Our target was a bacterial Rieske domain-containing protein, and the sequence used, which may be a single domain of it, was this: MSTTHAVAHLDDLAPGSVMGIEVDGIEIALARDTDGTVHALGDLCTHRNVNLSDGDVEDGALECWKHGSQFDLRTGVPRQLPAHVATPVYPVTIDQASGTISVSLDPIELS

The site was a surface of mostly strands and loops, with an acidic stretch beside a group of basic and aromatic residues. Facing it was an antibody Fv, which began as: VH: QVQLVQSGAEVKKPGSSVKVSCKASGGNFNKTFVHWVRQAPGQGLEWIGRINPANGRTNYNQKFKGRATITADKSTSTAYMELSSLRSEDTAVYYCARGSFDSDVGFDYWGQGTLVTVSS VL: QIQLTQSPSSLSASVGDRVTITCSASSSVNDLYWYQQKPGKAPKAWIYYTSNLVSGVPSRFSGSGSGTDYTLTISSLQPEDFATYYCQQDDKKRYTFGGGTKVEIK

In silico complex, binder last:
């Protein structure tokens, strides 16, 4: 069981958008895919030291604004160079009644 | 040998539109941004916007939002910039430029420029 | 939007002179670039990330600066250095250029 943190509401995050948040000193890119699914990724581009939350959500990926690295929203794995190191992905929980978005700081391990 | 070849000069009337093409060769079109930059006679450089041809995502200078439309055709490795509602102050040389995903050097290759003249 | 102010707008200098061009930003920039443009030609990438020379740029060129204040220096001006130099910054998908500094041979 991991602790979750309420960080945003669905009304603050339109489909196809991303916002930066900070939880216990950890910078997170909170991205909402065009299908409405919310994902939480580490906010630091692993190719260049800029924030992914300043980029764009497109085609199930988070695109870094600097050099166009595309990180899969579900896995955090870059789809193409120049990035080749994954960013962490954090579990997201949505309270459907309130629209509250909560994040766990224990990264998802994908196998 | 990366090369960007642009369409030829255009003379347009106020209120009309222009569409400039930029054909890329010798690189990976899907691993670069294509930027559009203009330069009025005797003036400096002004960024218009960019496109990621791989997914079609565009970003614009707010000055041109609503008038500029940037597109790309991956099958022909060609980017386009259309500017509508032309005015005399839109008279400029329009450049396309590459911002490679793999390069740190900024806009590393430029097209030869396309002169667009807006006059009655 | 970040504005870049270059100074001087033009200068005349003799071959062999040390030339310094400044670029001042209205607020801190992410990365600062320099371009060289000769009359009738497209700009060329010249200096990237403040101080790194693009391949093929002569070592007499250098760049420095941080925060809001940046310079391009030519240690010993040559006839082929006659051109206009532009600084450029990026900031979260926004790109702006300075007004340019025209370098003329006296």
């Amino acid at each position: 069981m991991s602790t979750t943190h309420a960080v945003a509401h669905l009304d603050d995050l339109a489909p196809g958008s991303v916002m930066g948040i900070e939880v216990d000193g950890i910078e997170i890119a909170l991205a909402r895919d065009t299908d409405g699914t919310v994902h939480a990724l580490g906010d630091l581009c692993t190719h260049r030291n800029v924030n992914l939350s300043d980029g764009d959500v497109e085609d199930g990926a988070l695109e870094c604004w600097k050099h166009g690295s595309q990180f899969d929203l579900r896995t955090g794995v870059p789809r193409q160079l120049p990035a080749h190191v994954a960013t962490p992905v954090y579990p997201v929980t949505i309270d459907q009644a309130s629209g509250t978005i909560s994040v766990s700081l224990d990264p998802i391990e994908l196998s | 040998q990366v090369q960007l070849v642009q369409s030829g000069a255009e003379v347009k009337k106020p209120g009309s539109s222009v569409k400039v093409s930029c054909k890329a060769s010798g690189g990976n079109f899907n691993k670069t941004f294509v930027h559009w930059v203009r330069q009025a006679p005797g003036q400096g450089l002004e960024w218009i916007g960019r496109i990621n041809p791989a997914n079609g995502r565009t970003n614009y200078n707010q000055k041109f939002k609503g008038r500029a439309t940037i597109t790309a055709d991956k099958s022909t490795s060609t980017a386009y910039m259309e500017l509508s509602s032309l005015r005399s102050e839109d008279t400029a040389v329009y450049y396309c430029a590459r911002g490679s995903f793999d390069s740190d050097v900024g806009f590393d290759y430029w097209g030869q420029g396309t002169l667009v003249t807006v006059s009655s | 939007q970040i504005q870049l102010t270059q100074s001087p707008s033009s200068l005349s200098a003799s071959v062999g002179d040390r030339v310094t061009i400044t670029c001042s930003a209205s607020s801190s920039v992410n990365d600062l670039y320099w371009y060289q443009q000769k009359p009738g030609k497209a700009p060329k990438a010249w200096i990237y990330y403040t101080s790194n020379l693009v391949s093929g740029v002569p070592s007499r060129f250098s760049g420095s600066g941080s925060g809001t204040d940046y310079t391009l220096t030519i240690s010993s001006l040559q006839p082929e250095d006659f051109a206009t130099y532009y600084c450029q910054q990026d900031d979260k998908k926004r790109y702006t250029f300075g007004g340019g500094t025209k370098v003329e041979i006296k």

The structures were models, and every effect on binding came from a calculation on the interface, with nothing measured at the bench. I'll number each chain sequentially, without an antibody scheme, and call antibody residues heavy or light; the rest are the target's. The acidic stretch included D54, D56, E58 and E63, and the other group R48, W65, K66 and H67. Each mutant was compared with the working design, the best one up to that point.

We begin in CDR-H2 with heavy R57K, which left predicted binding essentially unchanged. The arginine had lain against D56, hydrogen-bonded to the V57 backbone and formed a salt bridge with E58. Lysine only grazed D56 and E58, so perhaps a positive charge near these acids was enough. The arginine stayed.

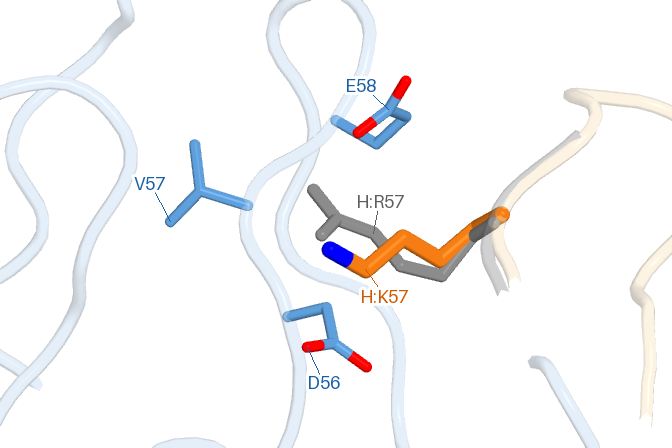
Heavy R57K beside target D56, V57 and E58, with the old side chain gray, the new one orange and the target's residues blue. Throughout, dashed lines are the polar contacts of just the one model drawn; the text counts only contacts that most of the models share.

Light Y33T, in CDR-L1, came out behind in the prediction. The tyrosine had hydrogen-bonded to K66. Threonine could not be placed reliably, but its hydroxyl, on a much shorter side chain, probably fell short of the lysine.

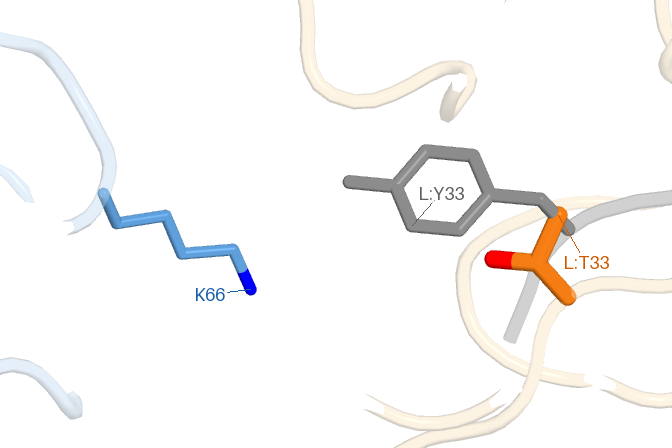
Light Y33T with target K66.

A mutant combining heavy F33H, heavy F101L and light D90W underperformed badly in silico. The phenylalanines, in CDR-H1 and CDR-H3, had both rested on H67 and G68, while light D90, in CDR-L3, had touched W65 and paired with the charge of K66. The new side chains' positions were uncertain. Lost aromatic packing or a bulky ring in place of a salt bridge could each have been responsible.

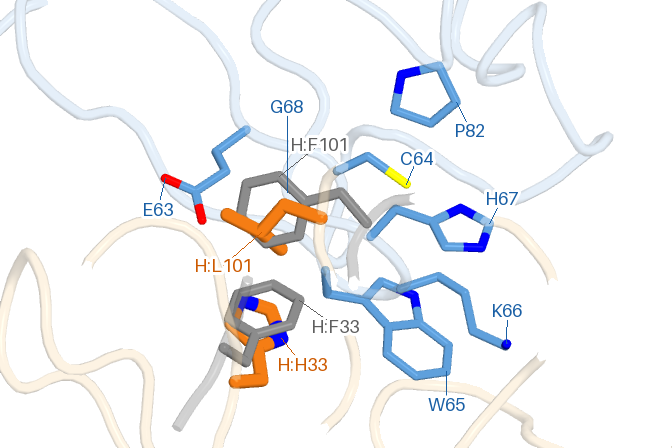
Heavy F101L and heavy F33H with target E63 through G68 and P82.

With light N30L, predicted binding stayed about level. This CDR-L1 asparagine had only brushed V50, and leucine did little more against N49 and V50. There seemed to be little at stake at this edge of the interface, and the substitution was not kept.

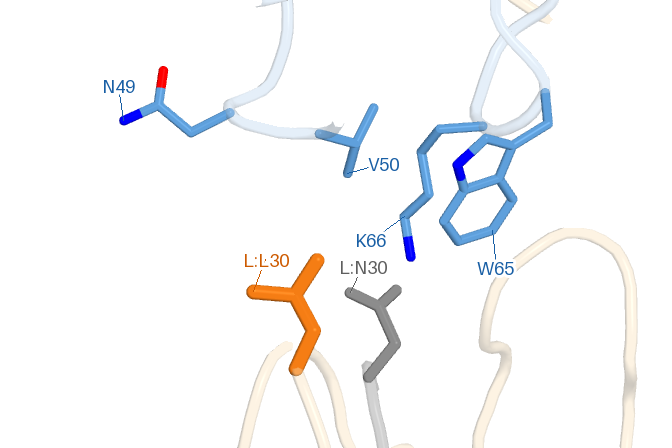
Light N30L near target N49, V50, W65 and K66.

Heavy S100R, light Y33Q and light K93R together were computed to be unfavorable. Heavy S100 had hardly reached H67, but light Y33 had bonded to K66, and light K93 had bridged to D56 while leaning on W65. The model left the replacements unresolved. Removing the tyrosine may again have hurt, though this mutant could not isolate that.

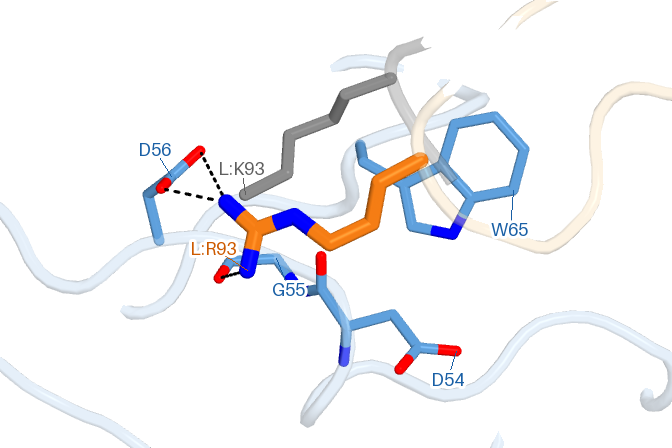
Light K93R among target D54, G55, D56 and W65.

Next came heavy F33H, heavy N55Y and light K92I, and predicted binding was sharply reduced. At stake were the packing of heavy F33 on H67 and G68, the contacts of heavy N55 with E58 and E63, and that of light K92 with D54. Without a dependable picture of the new residues, the contacts could not locate the damage.

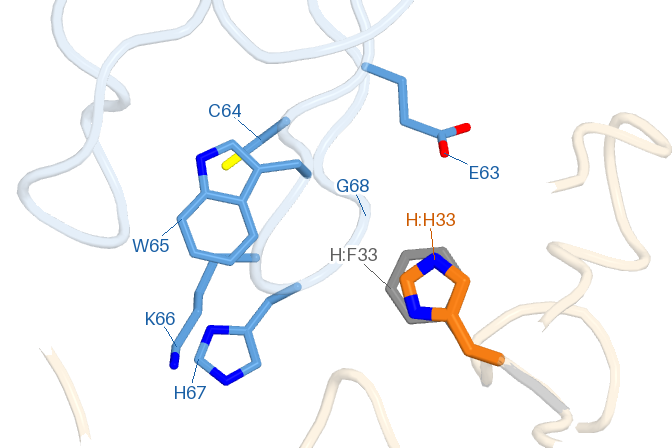
Heavy F33H, overlaid on the earlier design's pose, with target E63 through G68.

Heavy N55Y on its own came out ahead in the prediction and became the working design. In CDR-H2, the asparagine had packed against E58 and hydrogen-bonded to E63. Tyrosine kept the E58 packing and bonded to Q70 instead, plausibly thanks to its longer reach. Elsewhere, heavy D104 gained a hydrogen bond to H67 and light K93 settled against G55, while heavy F33 drew away from H67 and G68. So the preceding loss probably came from the other substitutions, or from the combination: a poor mutant can conceal a useful change.

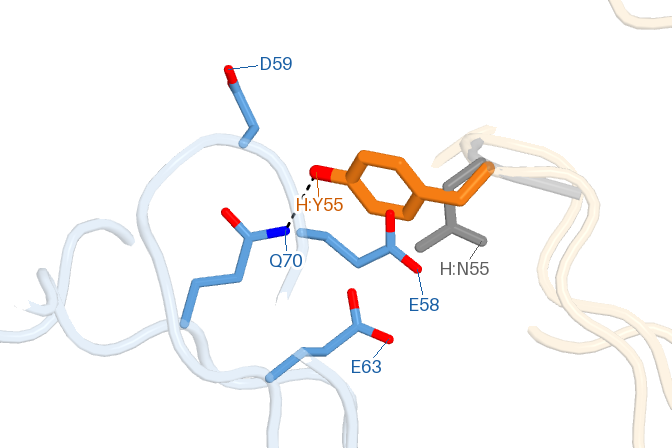
Heavy N55Y with target E58, D59, E63 and Q70, the old binder overlaid on the new pose.

Heavy K31M, in CDR-H1, was expected to be a much weaker binder. In the working design, this lysine hydrogen-bonded to Q80. Methionine, whose position was unclear, has no amino group to donate that bond, although this alone may not explain so large a drop.

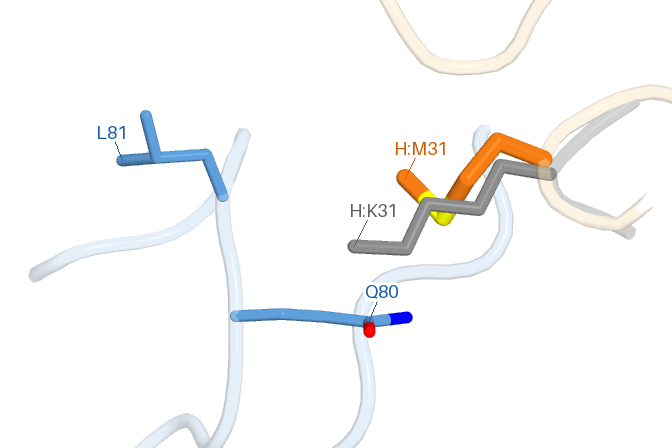
Heavy K31M, overlaid on the earlier design's pose, with target Q80 and L81.

Light D31T reduced predicted binding. The aspartate, in CDR-L1, had formed salt bridges with R48 and K66, whereas neutral threonine merely skimmed K66. Heavy F33 returned to H67 and G68, and light K93 left G55, but the lost charge pairing seemed the likeliest cause.

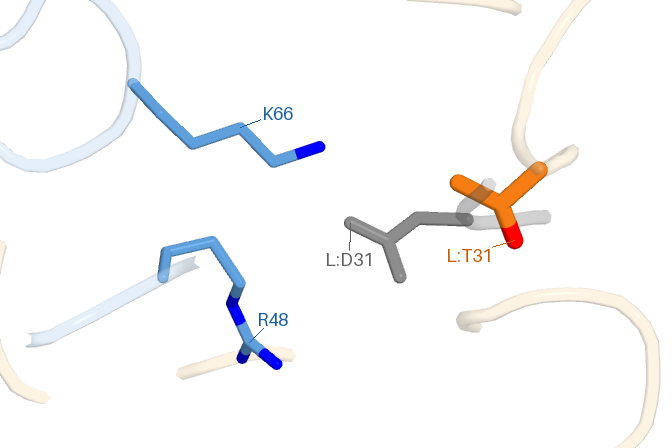
Light D31T with target R48 and K66.

Over in CDR-L3, light K92G underperformed in silico. The lysine had rested against D54, and glycine managed only a faint touch on W65. Removing the side chain gave up packing and a positive charge near an acid, and may also have loosened the loop.

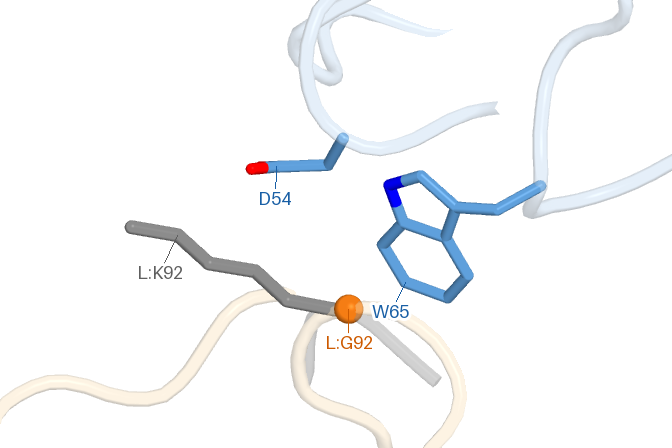
Light K92G beside target D54 and W65.

The combination of heavy F101E, light D31Q and light K92M fell far behind in the prediction. It took away the ring on H67 and G68, the acid paired with R48 and K66, and the lysine on D54. None of the newcomers could be positioned with confidence. Both light positions had already been sensitive when changed alone, so we cannot simply blame the glutamate.

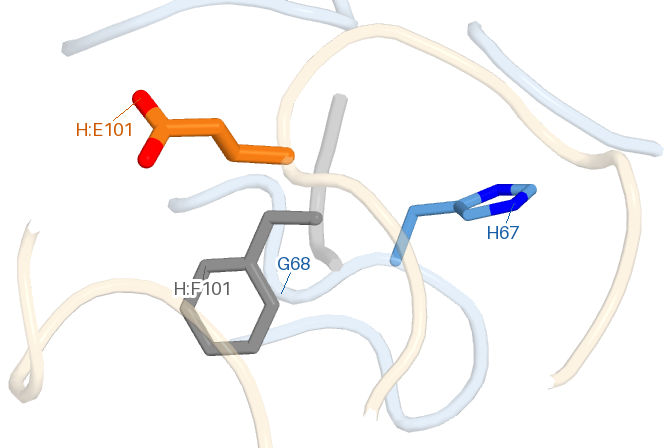
Heavy F101E, overlaid on the earlier design's pose, with target H67 and G68.

Light D31Y was computed to be unfavorable. Tyrosine gave up the salt bridges to R48 and K66 and found no lasting contact of its own. Heavy D104 picked up a bridge to R48, while light K93 slipped off G55. A small neutral residue and a large one had now both fallen short here, suggesting that the negative charge was what mattered.

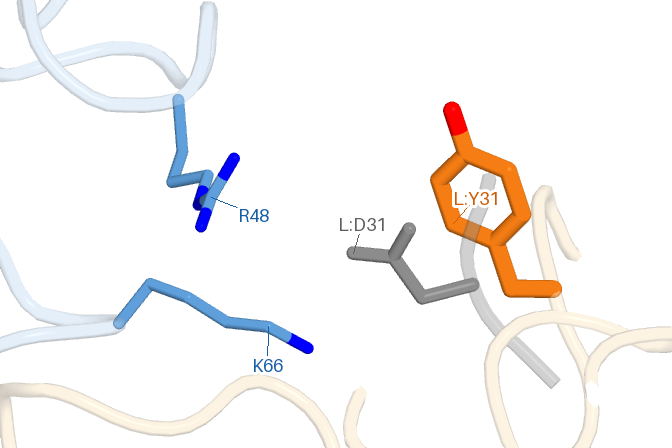
Light D31Y with target R48 and K66.

In CDR-H3, heavy D104E improved predicted binding and was carried forward. The aspartate had hydrogen-bonded to H67; glutamate bonded to H47 instead, and heavy F33 regained its packing on H67. The charge was the same, so the extra methylene presumably let the carboxylate reach a better-placed partner.

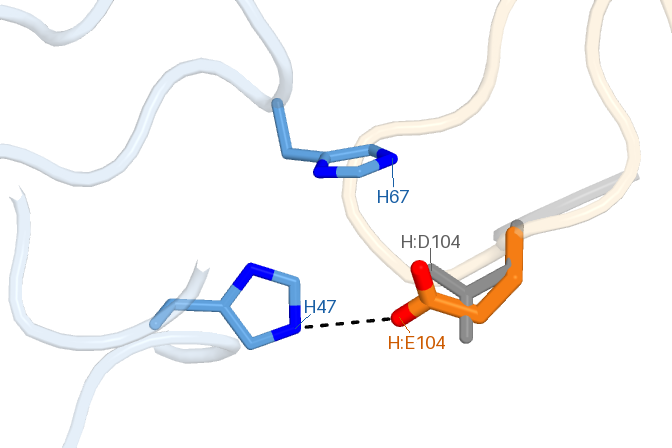
Heavy D104E with target H47 and H67.

A mutant with heavy E104D, light N30S and light K92R was expected to be a weaker binder. Back as aspartate, heavy 104 lost the H47 bond and only grazed H67. Serine at light 30 shed the asparagine's glancing contacts with N49, V50, W65 and K66, while arginine at light 92 still lay against D54. Undoing the glutamate was a likely contributor, given its effect alone.

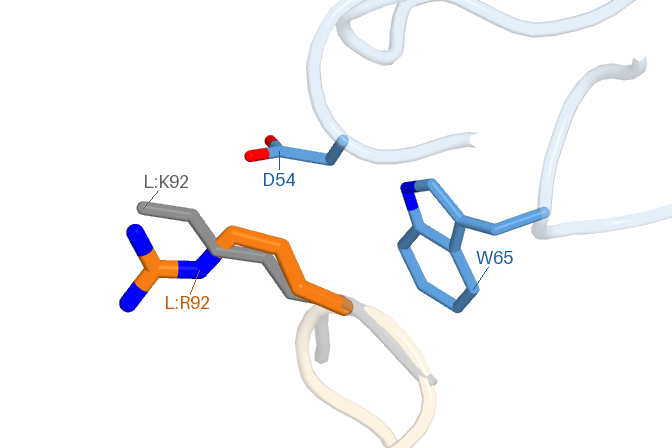
Light K92R beside target D54 and W65.

Heavy N52R, heavy G99Q and light D91Y together outperformed the working design in silico, and all were kept. At heavy 52, in CDR-H2, a hydrogen bond to E63 became a salt bridge. At heavy 99, in CDR-H3, glutamine hydrogen-bonded to the K66 backbone where glycine had made no stable contact. Light 91 only brushed W65, before and after. Heavy Y55 also gained a hydrogen bond to D59 but lost its packing on Q70, the heavy S103 backbone lost its bond to H67, and light D90 stopped packing against K66 while keeping the salt bridge. The new polar contacts plausibly outweighed these losses, but no single substitution could be credited.

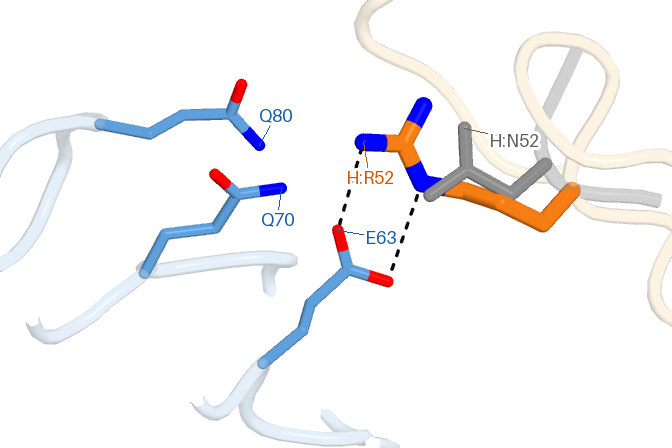
Heavy N52R with target E63, Q70 and Q80.

That mutant was the best overall, carrying heavy N52R, N55Y, G99Q and D104E with light D91Y. It came out far ahead of the start in the prediction, with an interface modelled at moderate confidence. Its sequence was: VH: QVQLVQSGAEVKKPGSSVKVSCKASGGNFNKTFVHWVRQAPGQGLEWIGRIRPAYGRTNYNQKFKGRATITADKSTSTAYMELSSLRSEDTAVYYCARQSFDSEVGFDYWGQGTLVTVSS VL: QIQLTQSPSSLSASVGDRVTITCSASSSVNDLYWYQQKPGKAPKAWIYYTSNLVSGVPSRFSGSGSGTDYTLTISSLQPEDFATYYCQQDYKKRYTFGGGTKVEIK

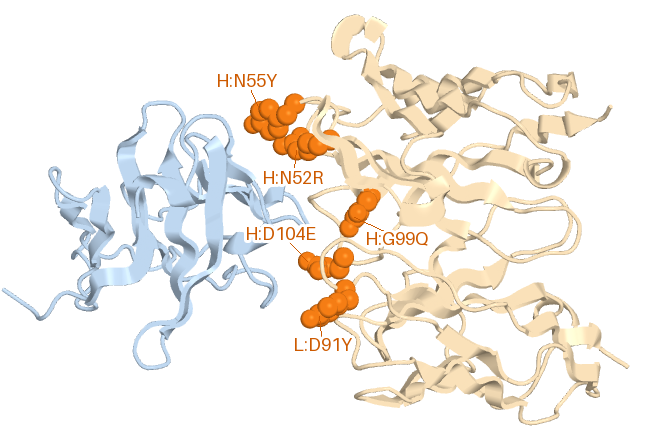
The whole final complex, with the target pale blue, the binder pale orange and the side chains that differ from the start as orange spheres.

So what did this target want from a binder? Along the acidic stretch, the predictions favored long, positive side chains: heavy R52 at E63, heavy R57 at D56 and E58, where lysine did about as well, and light K92 and K93 by D54. Opposite R48 and K66 they favored an acid at light 31, with light D90 and the hydroxyl of light Y33 also holding K66.

Aromatic rings at heavy 33 and 101 covered the surface around H67, though they were only ever replaced alongside other substitutions. Heavy R50, bonded to the W65 backbone, and light Y49, against R48, went untested. Longer polar side chains appeared useful where a partner lay within reach, as with tyrosine at heavy 55, glutamate at heavy 104 and possibly glutamine at heavy 99.

The predictions argued against neutralizing light D31, shortening light Y33 or stripping the side chain from light K92. They also weighed strongly against methionine at heavy 31, even though that lysine was not among the main contacts in the final model.